The surface covered by this binder combined a loop bearing a histidine and a lysine, a neighbouring proline-rich loop, and a partly hydrophobic patch around the start of a helix. It belonged to a phosphotyrosine protein phosphatase I domain-containing protein from the Terrabacteria group.

Target sequence: MMKTVVFLCPHNAAKSVIAKAYFDKLIDEKKLDFVATSSGTEPGKAVSPQVVQLMNEENIDVSHHVPRSVTTEELQSAWKIVSLGCDVNKLGSFREKMEAWDDIPPPSHDLIGARDAIRCRIETLVEEIEPT

Starting minibinder, 94 residues: DELEREIAEAEAEVNREFFRNLPGMHEYLEENPELRAEYRAFVAENGIPEYDEDDDEYVDPEDQAALPFLQRLRRRQLRRLRRRLRRRHRRRHQ

Co-folded model of the target and the binder:
Amino acid sequence: MMKTVVFLCPHNAAKSVIAKAYFDKLIDEKKLDFVATSSGTEPGKAVSPQVVQLMNEENIDVSHHVPRSVTTEELQSAWKIVSLGCDVNKLGSFREKMEAWDDIPPPSHDLIGARDAIRCRIETLVEEIEPT
Amino acid sequence: DELEREIAEAEAEVNREFFRNLPGMHEYLEENPELRAEYRAFVAENGIPEYDEDDDEYVDPEDQAALPFLQRLRRRQLRRLRRRLRRRHRRRHQ
Repeated sequence: MMKTVVFLCPHNAAKSVIAKAYFDKLIDEKKLDFVATSSGTEPGKAVSPQVVQLMNEENIDVSHHVPRSVTTEELQSAWKIVSLGCDVNKLGSFREKMEAWDDIPPPSHDLIGARDAIRCRIETLVEEIEPT
Repeated sequence: DELEREIAEAEAEVNREFFRNLPGMHEYLEENPELRAEYRAFVAENGIPEYDEDDDEYVDPEDQAALPFLQRLRRRQLRRLRRRLRRRHRRRHQ
């Protein structure tokens, strides 16, 4: 039975895209029975071109991603919701499965720092969910 | 086997060009006489996002509008390329 992690940020154009990319990579490498999605509360028109370039440097192509609105069904079926800068009041009924990462630098100001912080958080999350 | 290798090599070149053009892509498209009209029509149909420099995920609105167009061009090039190589392969093996 596959558990779903939802990575949520406002525009689904930077932080949640980076997070899903690293999560998918680690889950695939470790063959863990998890699935990830990413979505936005106010989705933009496209993934950030700077994020596309950044992830390509690690051979991860996120250029096909189309930002989309989070759905109630997605949140209901989630095992865990990771909030990356969203207004948590809009998600009130799902707070008990939410984990907020409030220490991510703004990608608009420090993209590399945001990427590194997200990667570190993802590595910790995957270590917590790995079987011992 | 040989066909799949030829396709993979050709696709890699298209992808290298795509990623090389990402810096300043909206300017590249506006300055390219062969693409400019199609690009401007695309932007007129799809719009340019509002500017919000205080947004922690801020993306230059013109680059954000340009990325889906450049991706459309990439997909079109890949489809044409695969079709051409498959036709050539069939002719060589008739």

Initially, the binder's helices lay across the target from K45 to H64, while its acidic loop, D55 to E57, met target H11, A14, K15, P106 and S108. Each variant was made from the best design so far, called the template, and all changes were in the binder. Every structure and binding effect here came from computation, not measurement.

L67F enlarged a leucine in the binder's fourth helix that rested on target P49. In essence, the change pushed predicted binding downward. The variant could not be placed reliably on the target, so no contacts could explain the loss, and the template kept leucine.

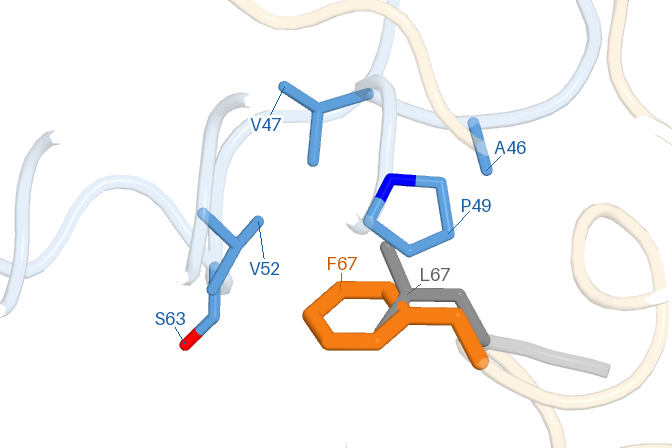
L67F laid onto the earlier design's pose, with the old side chain gray, the new one orange, and target A46, V47, P49, V52 and S63 blue. Each close-up shows one of several predicted models, with close polar atoms joined by dashes; only those that persist from model to model count as bonds in the text.

R16E reversed the charge of a first-helix residue that had no consistent contact with the target. Assessed against the target, the variant showed a loss in computed affinity. Its placement was uncertain and the cause remained unclear, though a residue outside the interface can still influence a binder's fold or overall charge.

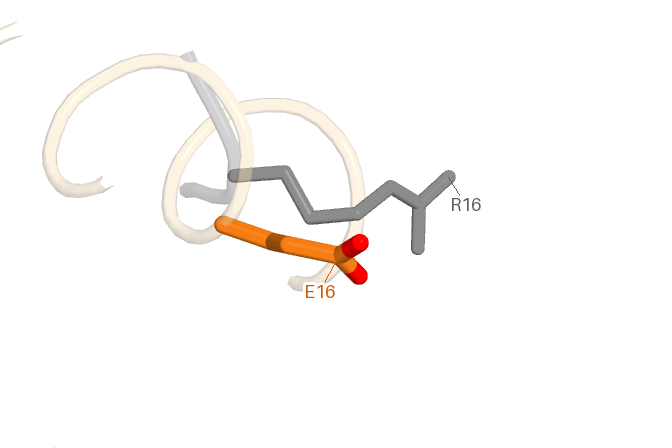
R16E laid onto the earlier design's pose, with no target residue near enough to draw.

P68I replaced a fourth-helix proline that touched target A46. Introduced into the template, it produced a predicted gain in binding and was carried forward. Isoleucine still touched A46, while binder F19 lost target V52 and binder P23 lost target Q53. The contacts offered no obvious reason for the gain, but proline lacks the amide hydrogen used in helical hydrogen bonds, so removing it may have steadied the helix.

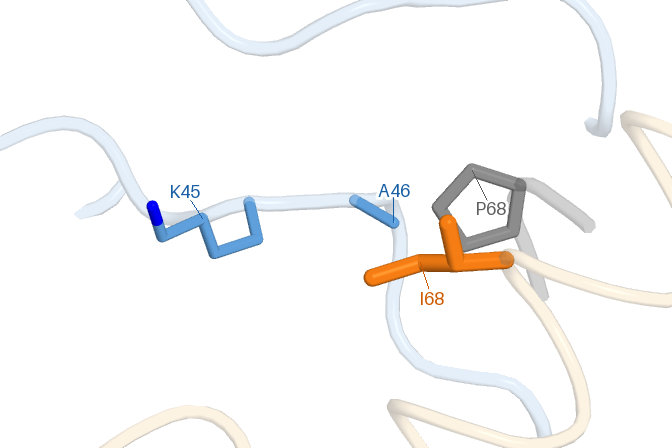
P68I beside target K45 and A46.

L22V shortened a first-helix leucine lying against target V52 and Q53. In the model, this made for a worse binder. Valine reached both residues and binder P23 regained Q53, but binder Q71 lost its hydrogen bond to target H64. Valine, shorter and branched nearer the backbone, perhaps filled the space less well.

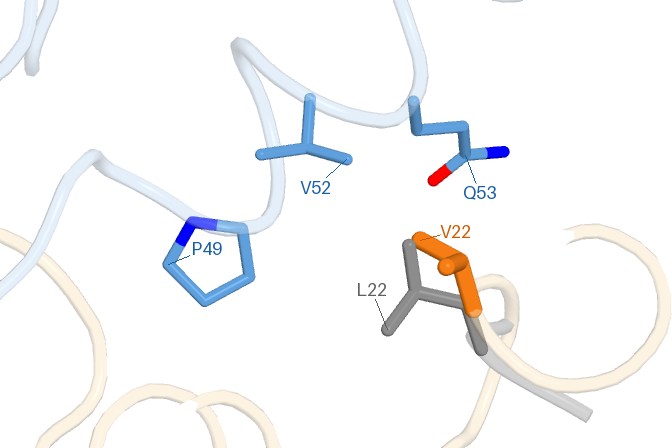
L22V near target P49, V52 and Q53.

E57R altered the binder's loop glutamate, which hydrogen-bonded to the backbone of target H11 and K15 and lay against both, as well as A14 and P107. When binding was computed, the result was a large loss relative to the template. No dependable bound arrangement emerged. Phosphatases of this family cradle phosphate with the backbone amides of a loop, so glutamate plausibly mimicked that anion, as positively charged arginine could not.

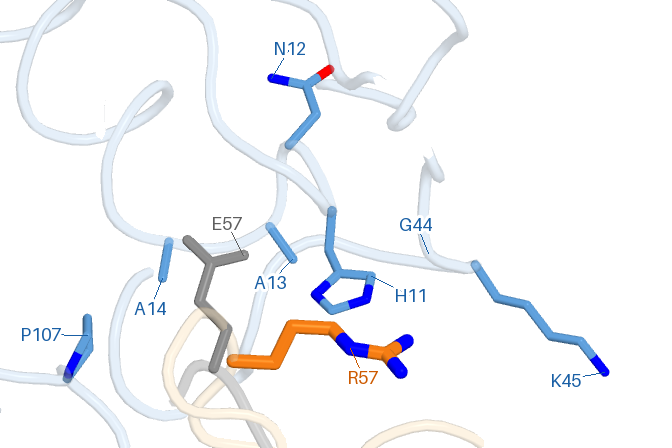
E57R with target H11, N12, A13, A14 and P107.

Q64M exchanged a fourth-helix glutamine that touched target A46 and hydrogen-bonded to its backbone. In silico, the change was expected to raise affinity, and it joined P68I in the template. Methionine gave up the hydrogen bond but spanned target A46 and P49. Elsewhere, binder P23 replaced L22 against target Q53, and binder Q71 lost its bond to target H64. Covering more nonpolar surface probably outweighed the lost polar contacts.

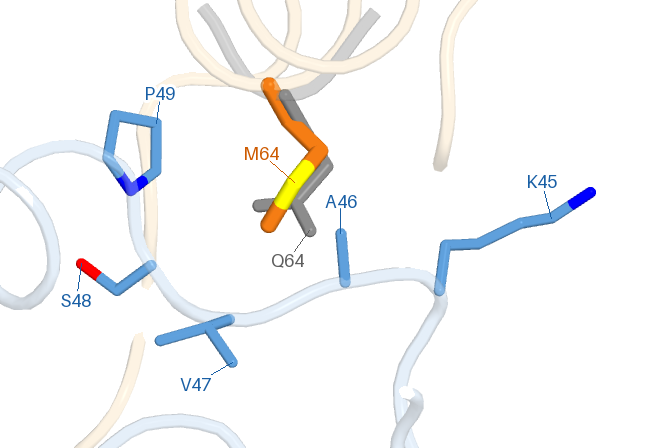
Q64M alongside target residues K45 to P49.

L22F put an aromatic ring in place of the leucine, which now touched only target V52. Put simply, it drove predicted binding sharply downward. Phenylalanine kept V52 and binder R74 gained contacts with target H64, but binder D63 traded its hydrogen bond to target Q50 for contact with P49. Together with the valine result, this suggested that position 22 needed a particular shape as well as hydrophobicity.

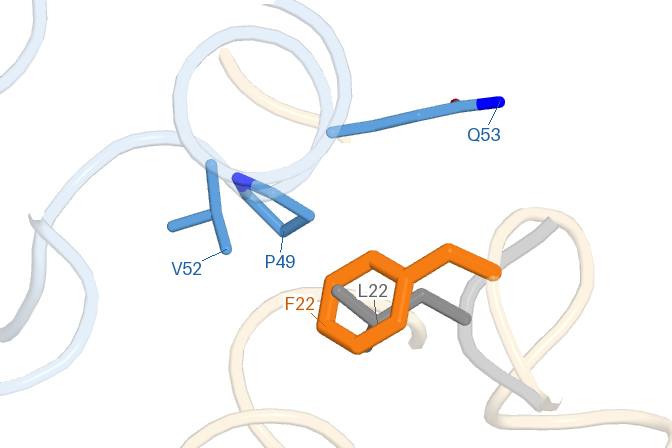
L22F near target P49, V52 and Q53.

E57Q removed the charge, while preserving the size, of the glutamate bonded to the backbone of target H11 and K15. Evaluated against the target, this variant showed a large loss in modelled affinity. Glutamine still touched target H11 and A14 but made neither backbone bond. Because the two side chains are so alike in shape, the comparison pointed to negative charge as the important feature.

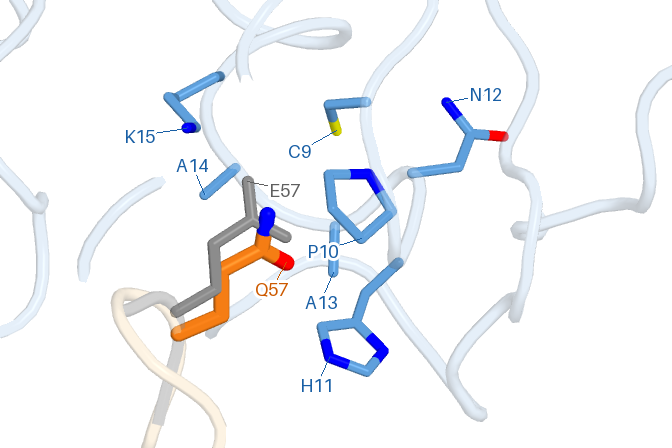
E57Q beside target residues C9 to K15.

P23Y replaced a proline in the loop after the binder's first helix, where it touched target Q53. Placed in the template, it produced essentially no net change in predicted binding and was not kept. Tyrosine lay against Q53 and bonded to its backbone, and binder L22 also gained contacts there. Exposed hydrogen bonds compete with water, which may be why these additions counted for little.

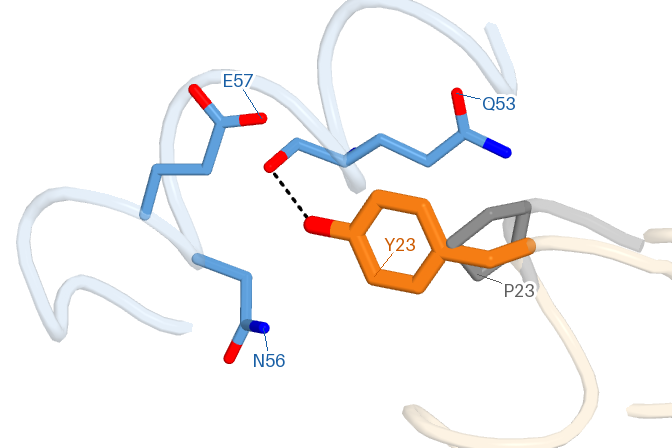
P23Y with the target's Q53, N56 and E57.

E57Y set a bulky neutral ring where the binder's glutamate met the backbone of target H11 and K15. Against this target, it made for a far worse predicted binder. Tyrosine touched target H11, A13 and S48 and bonded to the backbone of A46 instead. Binder D56 also lost target P106 and its backbone-to-backbone bond with S108. The ring apparently both failed to replace the anion and disturbed its neighbour.

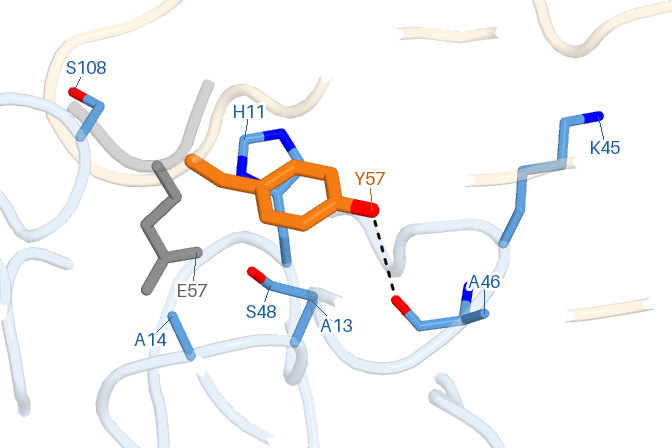
E57Y among target H11, A13, A46, S48 and S108.

L67F was tried again, with the leucine still resting on target P49 but the template now carrying P68I+Q64M. The binding calculation returned a gain over the template, and the change was retained. Phenylalanine covered target A46, V47, P49 and V52, while binder F19 gained target S63 and binder L22 regained target Q53. The two earlier changes in this helix may have positioned it to seat the ring, although their roles were not separated. A change's predicted effect could thus reverse with its surroundings.

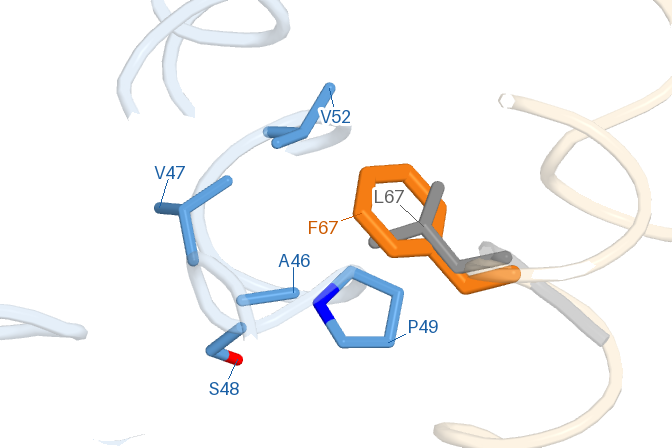
L67F with target A46, V47, S48, P49 and V52.

F67M swapped that ring, spread over target A46, V47, P49 and V52, for a flexible hydrophobic chain. By computation, affinity was expected to stay about the same, and phenylalanine remained. Methionine touched only P49, but other contacts shifted, with binder F18 reaching target S63 and binder Q71 bonding to the backbone of target H65. Such adjustments may have offset the smaller footprint.

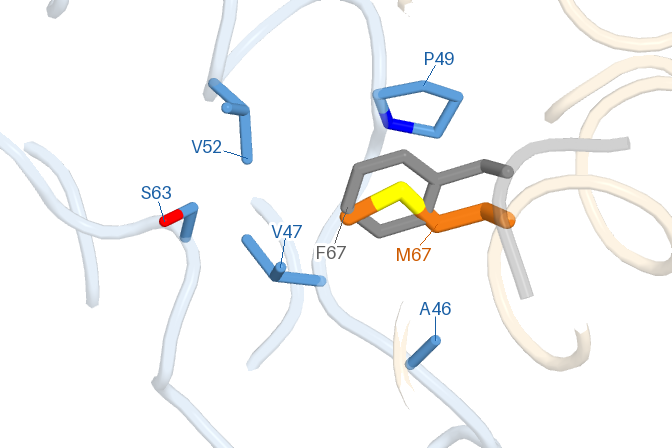
F67M with target A46, V47, P49, V52 and S63.

D55S shortened a loop aspartate that touched and hydrogen-bonded to target H11, while its backbone bonded to target S108. Overall, this moved predicted binding neither way, and the template stood. Serine preserved both hydrogen bonds, and binder D56 gained contact with target P107. Negative charge therefore seemed dispensable at position 55.

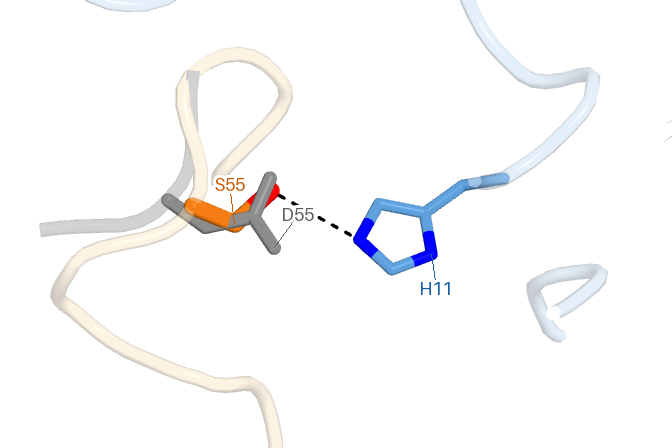
D55S beside target H11.

L22Q introduced a polar amide where leucine lay on target V52 and Q53. Modelled against the target, the variant showed a large loss in affinity. Glutamine held no lasting contact, binder P23 left target Q53, and binder D63 lost its bond to target Q50. Smaller, larger and polar replacements had all fallen short, suggesting that both leucine's shape and its nonpolar character mattered.

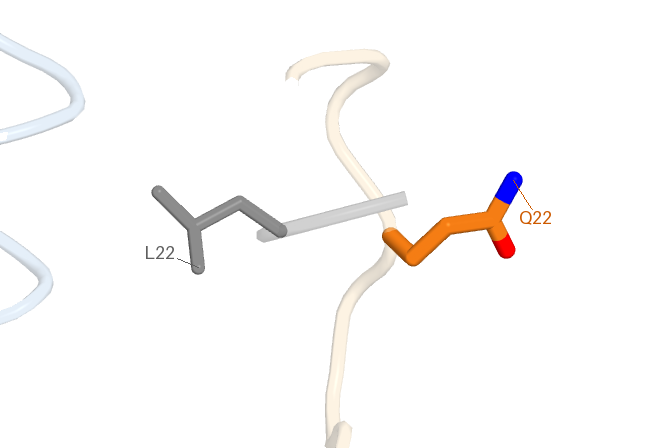
L22Q with the old binder laid onto the new pose and no target residue near enough to draw.

F19Y added a hydroxyl to a first-helix ring that contacted target V52, N56, D61 and S63. Built into the template, it left computed binding roughly unchanged and was not adopted. Tyrosine hydrogen-bonded to D61 and S63, but several contacts elsewhere disappeared, including that of binder L22 with target V52. The new bonds perhaps only repaid those losses and the cost of stripping water from the hydroxyl.

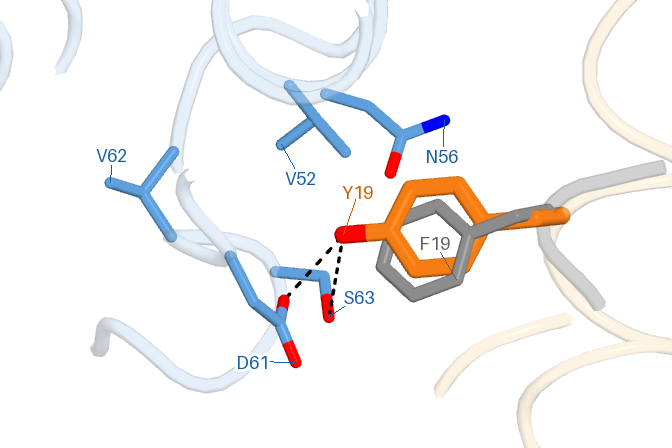
F19Y among target V52, N56, D61 and S63.

D63F replaced a fourth-helix aspartate that hydrogen-bonded to target Q50. According to the prediction, it made for a weaker binder. The ring lay on target P49 and Q50 without that bond, and binder M25 lost its contact with P49. Extra hydrophobic bulk here seemed to displace an existing contact while sacrificing a polar one.

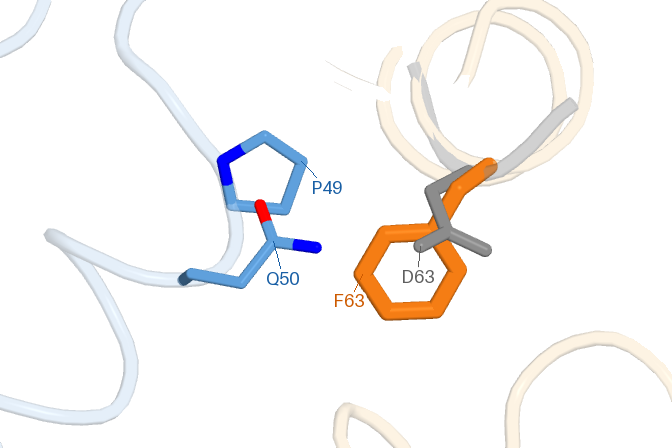
D63F beside target P49 and Q50.

D55N substituted an amide for the aspartate that engaged target H11 and, through its backbone, target S108. When binding was modelled, the result was a loss relative to the template. Asparagine kept the H11 contacts but not the bond to S108. Since neutral serine had kept that bond and been tolerated, altered loop geometry was a likelier cause than the missing charge.

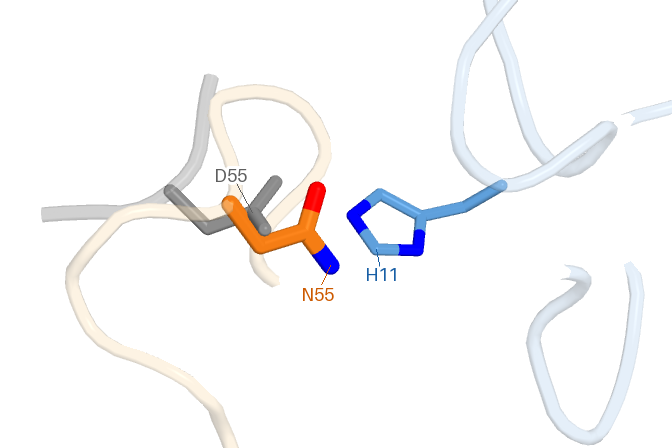
D55N beside target H11.

D56W replaced the loop aspartate that formed a salt bridge with target K15, touched P106 and bonded through its backbone to S108. In silico, it was expected to lower affinity greatly. Tryptophan retained the S108 bonds and reached target H11 and A14, but the salt bridge was gone. Binder E57 also lost its hold on target K15, and binder F67 lost target V47. Lost charge and added bulk could both have contributed.

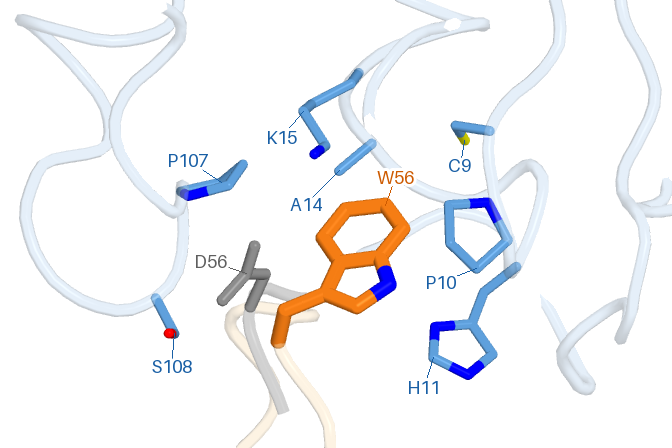
D56W among target H11, A14, K15, P107 and S108.

The best design overall carried P68I+Q64M+L67F. It was predicted to bind far better than the start, and its interface was modelled with confidence.

Final sequence: DELEREIAEAEAEVNREFFRNLPGMHEYLEENPELRAEYRAFVAENGIPEYDEDDDEYVDPEDMAAFIFLQRLRRRQLRRLRRRLRRRHRRRHQ

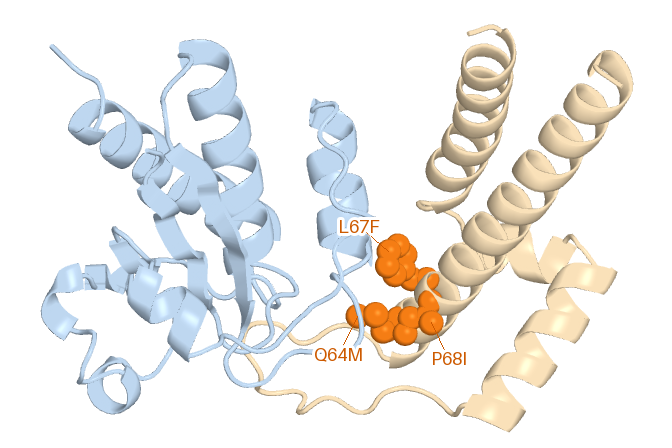
The whole final complex, with the target pale blue, the binder pale orange, and the side chains of Q64M, L67F and P68I as orange spheres.

For this target, the predictions favored an acidic loop paired with a hydrophobic helical face. The loop called for glutamate at binder position 57, against the target backbone around H11 to K15, and aspartate at 56, paired with target K15. Position 55 accepted aspartate or serine, both of which preserved hydrogen bonds to target H11 and S108.

On the helical face, the predictions favored methionine at 64, isoleucine at 68 and, with those present, phenylalanine or methionine at 67, over the target patch around A46 and P49. They preferred leucine at 22 against target V52 and Q53, and aspartate at 63 for target Q50, and accepted phenylalanine or tyrosine at 19. Extra hydrogen bonds from 19 or 23 brought no clear benefit. The changes to avoid were neutralizing or reversing the charge at 57, placing a bulky aromatic at 56 or 63, resizing 22 or making it polar, and introducing asparagine at 55 or glutamate at 16.